Designing a minibinder for a PemK-like toxin

The target is a PemK-like plasmid maintenance toxin from Hyphomicrobiales.

Target sequence: MLPAEIKVGHVFRYSYLWHWQHREGREEGDKDRPCLVLALVAMQEDGSPVVRVLPITHSPPSDPDDAIEIPAAVKLRLRLDGERSWIVLTESNRFAWPGPDIRPLETESGYYGPLPPSLFAAVKRRFIAIATGQAHTSTSRTA

Starting binder sequence: SEARAADDRRAARVYLAFDVLLLKYDVKVENGRLISDDWGGISPRDLRRLRRDLREIAAYRRRRQ

Backbone model:
């Protein structure tokens, strides 16, 4: 099924476009991957919701602060594969839902399922901190 | 064009900063309006930033039709 409705904090299947691919002029990602619906951020005039989503990867972060590992028990509950996975906090895709890049799942809802509330809260907090910190890269001047 | 690409990159930064504030304060956008259950919990500075960014996004969207 494709998702019929937006479920913030849920994981779904999506053809995520990495920032480096976008810089190369690509309009499509290389493969489908689990992604987290981080936020519903707007409703367009035509009623189309706008979302921001985070990618989930098997690639460990170079800096441990750049991603949150999904605990094995949570991966089992979501029926994700058995390989270690991280929610990447340093980039996102933003789009009008549903768009052409959402992929179907065998589930009734079209989602893998929700993150536990405490894990989702941690993801939100760290995303806010990273996005704010990256925006405030400034030169300190001795006065 | 290069000017259009630069405008798009600027808009992407505004969208990110705006969405960060929406997440921080649990604010929603419906029909171009900010919706909150707790307006008093939003700092006056951040509320001004939210309103400014919303106007800037609206102006950007008008430029793109």
């Amino acid at each position: 099924m494709l998702p019929a409705e937006i479920k913030v904090g849920h994981v779904f299947r999506y053809s995520y476009l990495w920032h480096w691919q976008h810089r190369e002029g690509r309009e499509e990602g290389d493969k489908d991957r689990p992604c987290l619906v981080l936020a519903l951020v707007a409703m367009q005039e035509d009623g189309s919701p706008v979302v921001r989503v985070l990618p989930i990867t098997h690639s460990p972060p170079s800096d441990p602060d750049d991603a949150i590992e999904i605990p094995a028990a949570v991966k089992l509950r979501l029926r994700l594969d058995g390989e270690r996975s991280w929610i990447v906090l340093t980039e996102s895709n933003r789009f009008a839902w549903p768009g052409p890049d959402i992929r179907p799942l065998e589930t009734e809802s079209g989602y893998y399922g929700p993150l536990p509330p405490s894990l989702f809260a941690a993801v939100k907090r760290r995303f806010i901190a990273i996005a704010t910190g990256q925006a405030h890269t400034s030169t300190s001047r001795t006065a | 064009s290069e000017a259009r690409a630069a405008d798009d990159r600027r808009a992407a930064r505004v969208y990110l900063a705006f969405d960060v504030l929406l997440l921080k304060y649990d604010v929603k956008v419906e029909n171009g309006r900010l919706i909150s259950d707790d307006w008093g919990g939003i700092s006056p500075r951040d509320l001004r930033r939210l309103r400014r960014d919303l106007r800037e996004i609206a102006a950007y969207r008008r430029r793109r039709q």

Every structure and binding outcome here is predicted from a model of the interface, not measured.

1. Should we worry that mutating the binder from D to Q at position 19 and L to E at position 22 might spoil binding? Prediction: Yes, binding is expected to worsen. Binder D19 forms salt bridges with target R52 and R94, whereas Q19 hydrogen-bonds to R52 and the target's L40 backbone. E22 only grazes target V41, where L22 rested. The binder shifts, and its V29 loses a backbone hydrogen bond to target M43. Either mutation could be responsible, and the starting design remains the parent sequence.

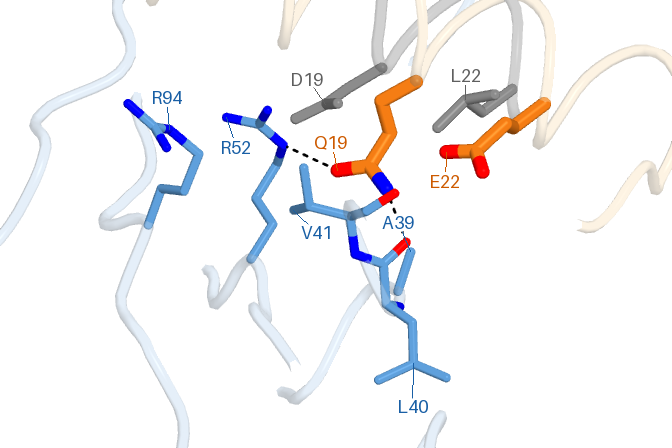
Binder D to Q at position 19 and L to E at position 22, with old side chains gray, new ones orange, and target V41, R52 and R94 blue. Dashes in these pictures mark polar contacts in a single prediction; the description keeps to bonds found in a majority of the models.

2. How do L to Y at position 16 and L to F at position 23 affect affinity? Prediction: Computed affinity falls sharply. Binder L16 lies against target F127 and A131, and L23 against target L38, A39, F127 and I128. The variant cannot be placed reliably, perhaps because aromatic rings are too bulky for this hydrophobic patch.

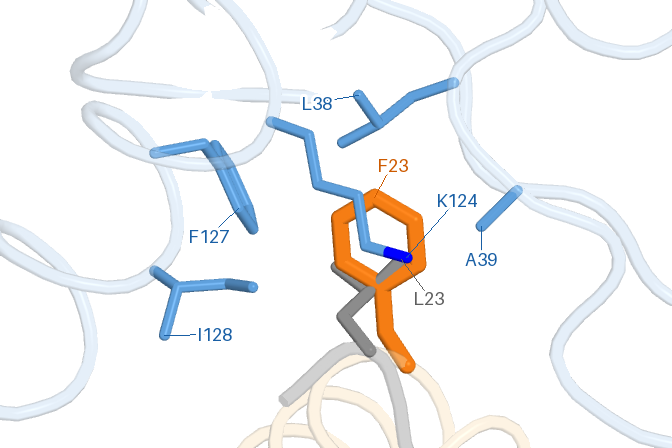
L to F at binder position 23, with target L38, A39, F127 and I128.

3. Would a variant with L to I at position 22 and L to K at position 23 beat the parent sequence? Prediction: Probably not; it would fall far short. No dependable binding mode emerges. Isoleucine keeps position 22 hydrophobic, so the likelier cause is lysine's charge among the nonpolar target residues around binder L23.

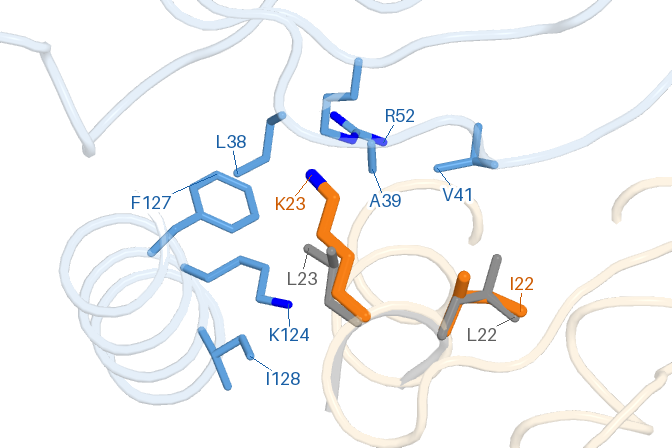
L to I at position 22 and L to K at position 23, overlaid on the parent's pose near target V41 and F127.

4. Is there reason to fear Y to M at position 15 and G to D at position 40? Prediction: No, they should enhance binding. Binder M15 leans on target R94 as Y15 did, and position 40 makes no lasting contact before or after. Binder R61 now approaches the similarly charged target R94. These contacts do not explain the gain, but both mutations enter the parent sequence.

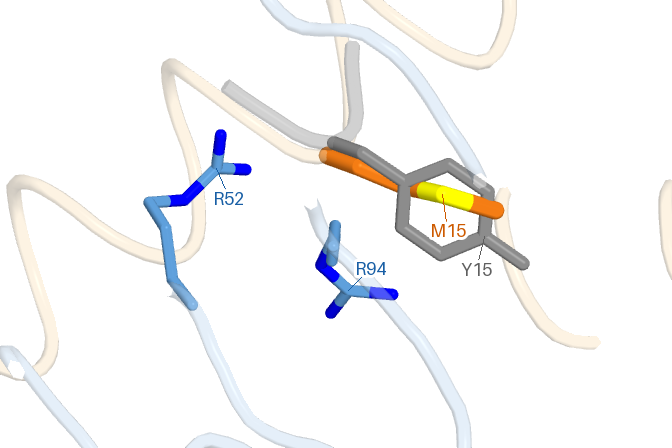
Y to M at binder position 15, with target R52 and R94.

5. What do N to G at position 31 and R to K at position 51 do to affinity? Prediction: There is no discernible effect. Binder loop position 31 only brushes target M43 with either residue, and position 51, in the second helix, stays out of steady contact. Neither mutation is kept.

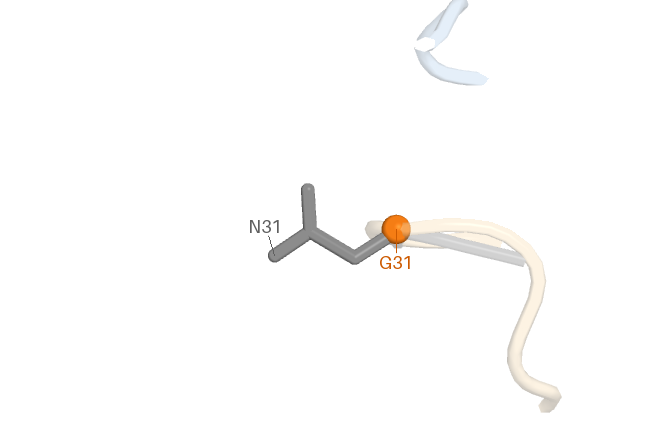
N to G at binder position 31, with no target residue close enough to draw.

6. If built, would a variant with L to W at position 23 and N to K at position 31 outdo the parent sequence? Prediction: Probably not; it should bind far more weakly. The model finds no convincing complex. Since binder N31 is peripheral, a plausible reason is that tryptophan overfills L23's place against target L38 and F127.

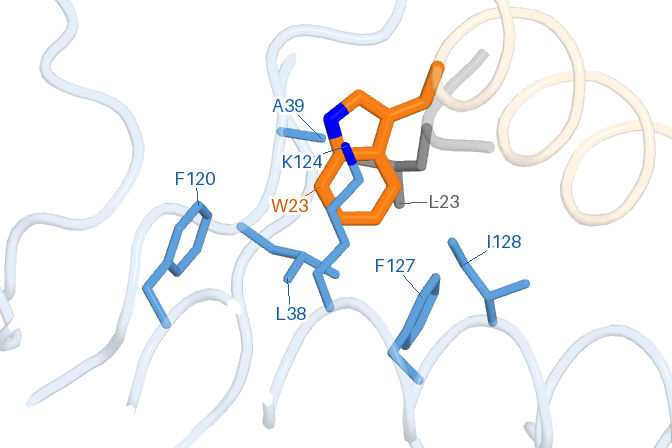
L to W at binder position 23, with target L38, F120, F127 and I128.

7. Might A to M at position 11 and R to L at position 49 damage binding? Prediction: No, they seem to leave it alone. Neither binder position engages the target before or after, so the added hydrophobic surface apparently finds no partner. Binder R61 is no longer near target R94, without evident benefit. The parent sequence stays.

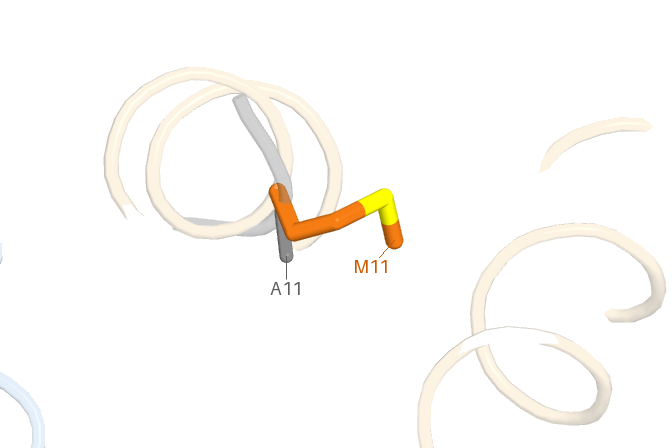
A to M at binder position 11, with no target residue close enough to draw.

8. How does affinity respond to D to V at position 19 and N to G at position 31? Prediction: Modelled affinity increases greatly, and both mutations are carried forward. Binder V19 gives up the salt bridges to target R52 and R94 and settles against target A39, while G31 forms a backbone hydrogen bond with target A42. Binder F18 and V29 take over from L22 on target V41, and L23 trades target A39 for K124. The same glycine made no difference in variant 5, so valine probably drives the gain, possibly with glycine's help. A compact nonpolar side chain seems to suit this spot better than a charge, which is costly to strip of water.

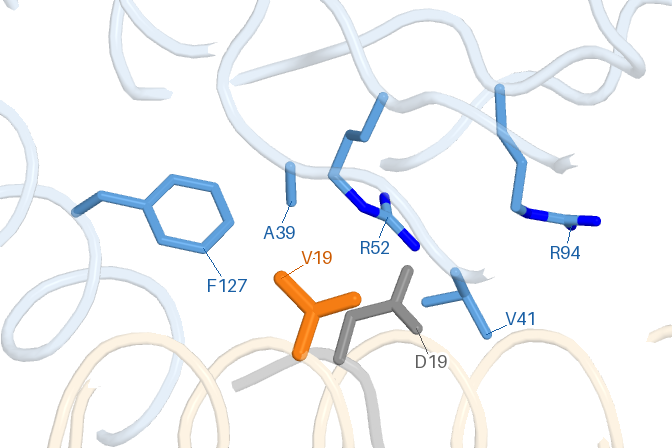
D to V at binder position 19, with target A39, V41, R52 and R94.

9. Would L to Q at position 16 and Q to I at position 65 improve on the new parent sequence? Prediction: Probably not; the variant would trail far behind. Binder Q16 keeps target A131 and H136 and hydrogen-bonds to target R52, but loses F127. Binder V19 moves from target A39 to F127, V20 leaves target I128, and V29 loses its backbone bond to target A42. Position 65 gives up just a faint touch on target Q44, so polarity at 16 is the likelier cause.

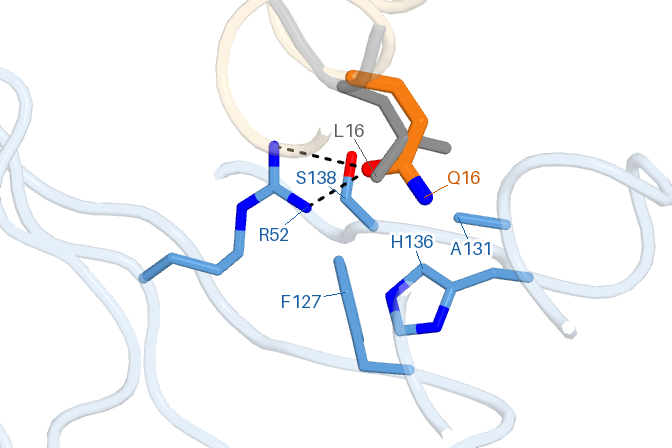
L to Q at binder position 16, with target R52, F127, A131 and H136.

10. Should V to I at position 19 and L to M at position 22 concern us? Prediction: Yes, binding should worsen greatly. The variant has no trustworthy placement. Binder V19 may have little spare room against target A39, although methionine at 22, where leucine skims target L40 and V41, could also interfere.

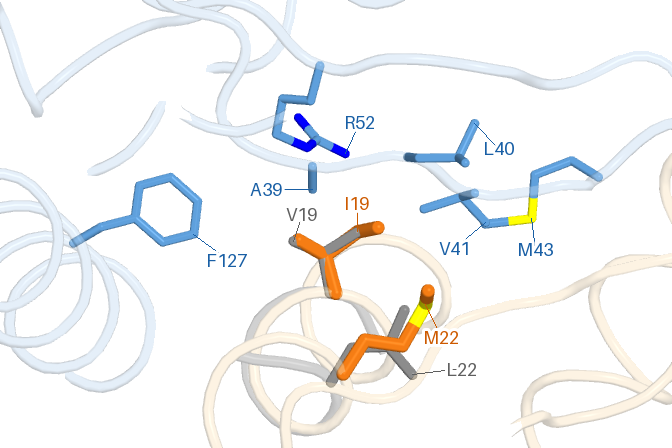
V to I at position 19 and L to M at position 22, with target A39, L40 and V41.

11. What is the effect of K to Y at position 24 and E to V at position 30? Prediction: Expected affinity drops steeply, and the binder's placement becomes uncertain. Binder K24 and E30 only graze target I128 and A42 respectively, so their contacts do not explain the loss.

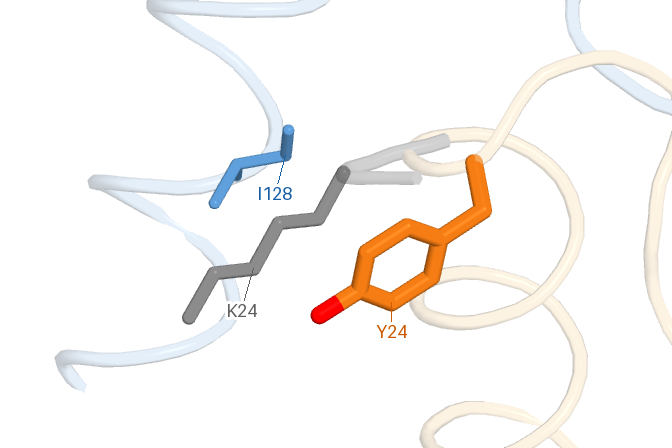
K to Y at position 24, overlaid on the parent's pose beside target I128.

12. Could L to H at position 16 and E to W at position 30 beat the parent sequence? Prediction: Probably not; binding should be much weaker. No reliable complex forms in the model. Polar histidine may be a poor substitute for leucine against target F127, A131 and H136, though the bulky tryptophan may contribute.

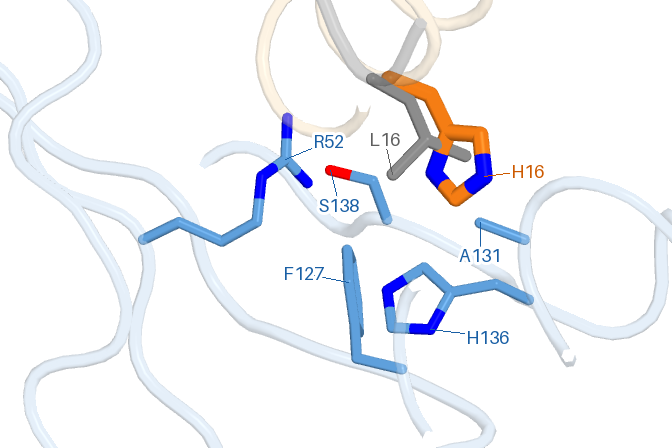
L to H at binder position 16, with target F127, A131 and H136.

13. Do V to M at position 20 and K to W at position 24 put binding at risk? Prediction: Yes, it is expected to suffer badly. Binder V20 rests on target I128, which K24 just reaches. Enlarging both may crowd that target helix, which would account for the lack of a clear binding mode.

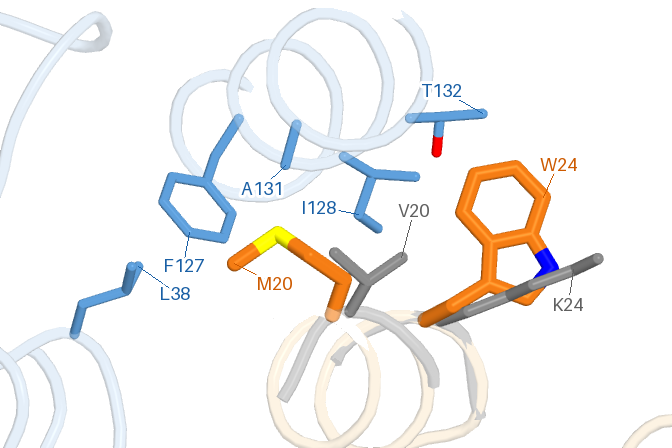
V to M at position 20 and K to W at position 24, overlaid on the parent's pose near target I128 and T132.

14. What happens to affinity with K to W at position 24 and V to M at position 29? Prediction: It decreases greatly, and the model cannot seat the binder reliably. Binder V29 lies against target V41 and pairs its backbone with target A42. Methionine favors strands less than valine and may disturb this pairing, but W24, shared with variant 13, is also suspect.

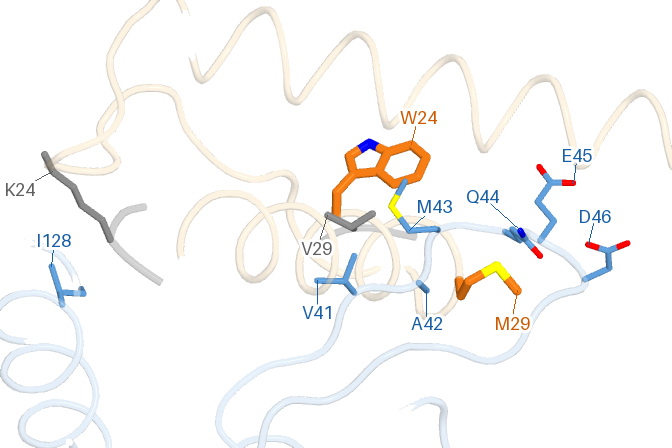
K to W at position 24 and V to M at position 29, overlaid on the parent's pose near target V41, A42 and I128.

15. Would a variant with L to Q at position 23 and V to W at position 29 bind more tightly? Prediction: Probably not; it would fall far short. No credible complex appears. Glutamine puts a polar group where leucine meets target L38, K124, F127 and I128, and tryptophan may be too large beside target V41.

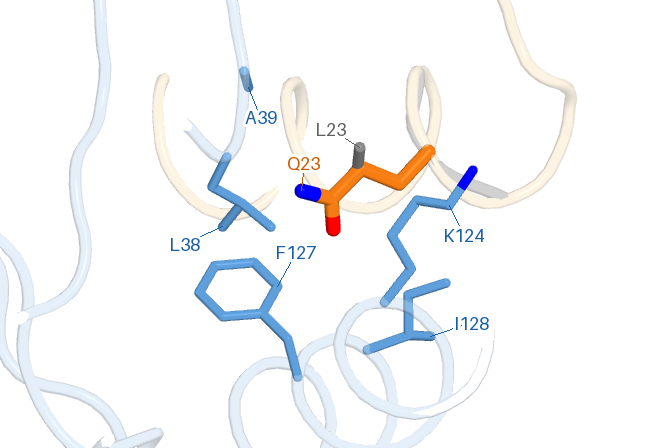
L to Q at position 23, overlaid on the parent's pose among target L38, K124, F127 and I128.

16. Should we be wary of D to G at position 26 and G to D at position 31? Prediction: No, binding looks unchanged. Binder position 26 makes no steady contact either way. D31 keeps the backbone bond to target A42 and adds a hydrogen bond to the backbone of target E45, whose nearby negative charge may cancel the benefit. The parent sequence is retained.

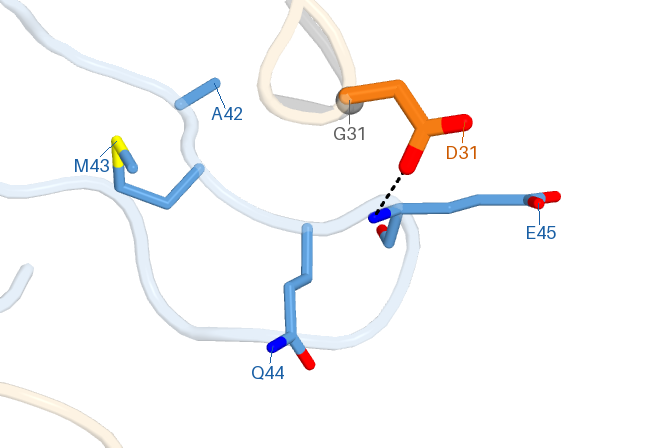
G to D at binder position 31, with target A42, M43, Q44 and E45.

17. How do K to Y at position 24 and R to Q at position 33 change affinity? Prediction: Computed affinity is far lower, with no settled binding mode. Glutamine cannot reproduce binder R33's salt bridge to target E45. However, every variant with an aromatic residue at 24 fares badly, so the salt bridge cannot be singled out.

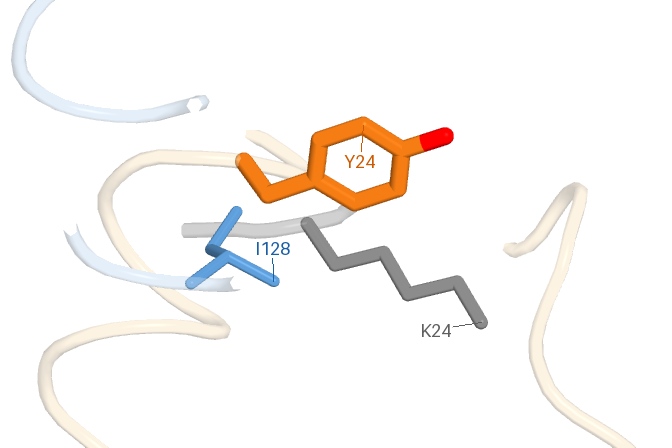
K to Y at position 24, laid onto the parent's pose with target I128.

18. Would E to M at position 30 and R to K at position 61 surpass the parent sequence? Prediction: Probably not; the variant should be far weaker. Binder M30 brushes target A42 as E30 did. K61 still lies on target M43 but lacks arginine's hydrogen bond to the backbone of target S48. Binder V19 and V20 also lose their packing on target A39 and I128, suggesting a wider loosening.

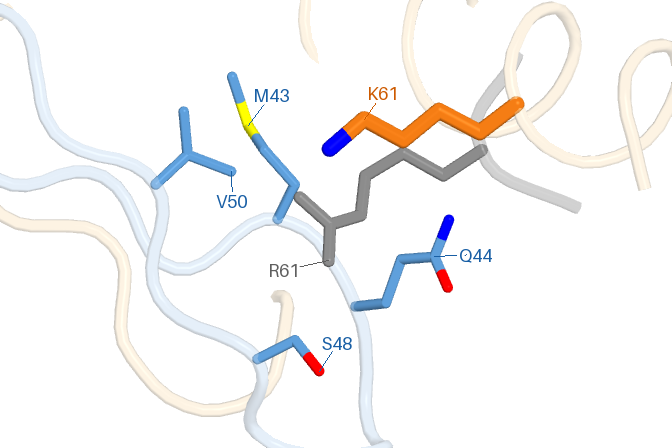
R to K at binder position 61, with target M43, Q44, S48 and V50.

19. Could L to E at position 16 and G to T at position 31 harm binding? Prediction: Yes, a large loss is expected. Neither new residue holds a target contact, and the binder shifts, parting its M15 from target R94 and its V20 from target I128. As with glutamine and histidine, the patch around target F127 and A131 seems to reject a polar replacement for L16, though threonine may share the blame.

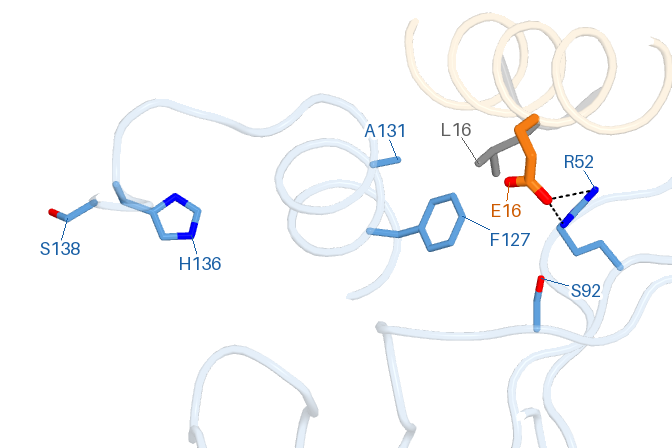
L to E at binder position 16, with target R52, F127, A131 and H136.

The best design overall is variant 8, predicted to bind far better than the start. It carries Y to M at position 15, D to V at position 19, N to G at position 31 and G to D at position 40.

Final binder sequence: SEARAADDRRAARVMLAFVVLLLKYDVKVEGGRLISDDWDGISPRDLRRLRRDLREIAAYRRRRQ

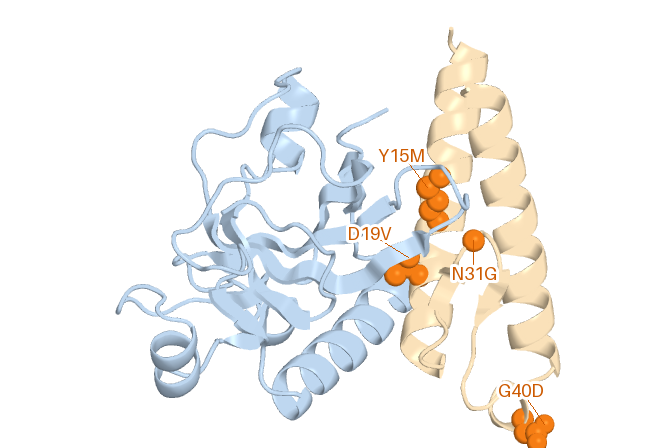
The final complex, with the target pale blue, the binder pale orange and side chains that differ from the start as orange spheres.

The predictions favor a closely fitted hydrophobic face on the binder's first helix: leucines at 16 and 23 around target F127, and valines at 19 and 20 against target A39 and I128. Binder M15 and F18 extend this face to target R94 and V41. Valine at 19 is favored even at the cost of salt bridges.

Beyond that helix, the favored design pairs the backbone of binder V29, G31 and G32 with target A42 and M43, and sets a positive R33 beside target E45. Binder L54, I57 and R61 cover target M43, with the arginine also reaching the target's S48 backbone.

Because mutations come in pairs, the cautions are inferences. The predictions disfavor polar, charged or aromatic residues at binder positions 16 and 23, anything larger than valine at 19, 20 and 29, aromatic rings at 24, and hydrophobic replacements for E30.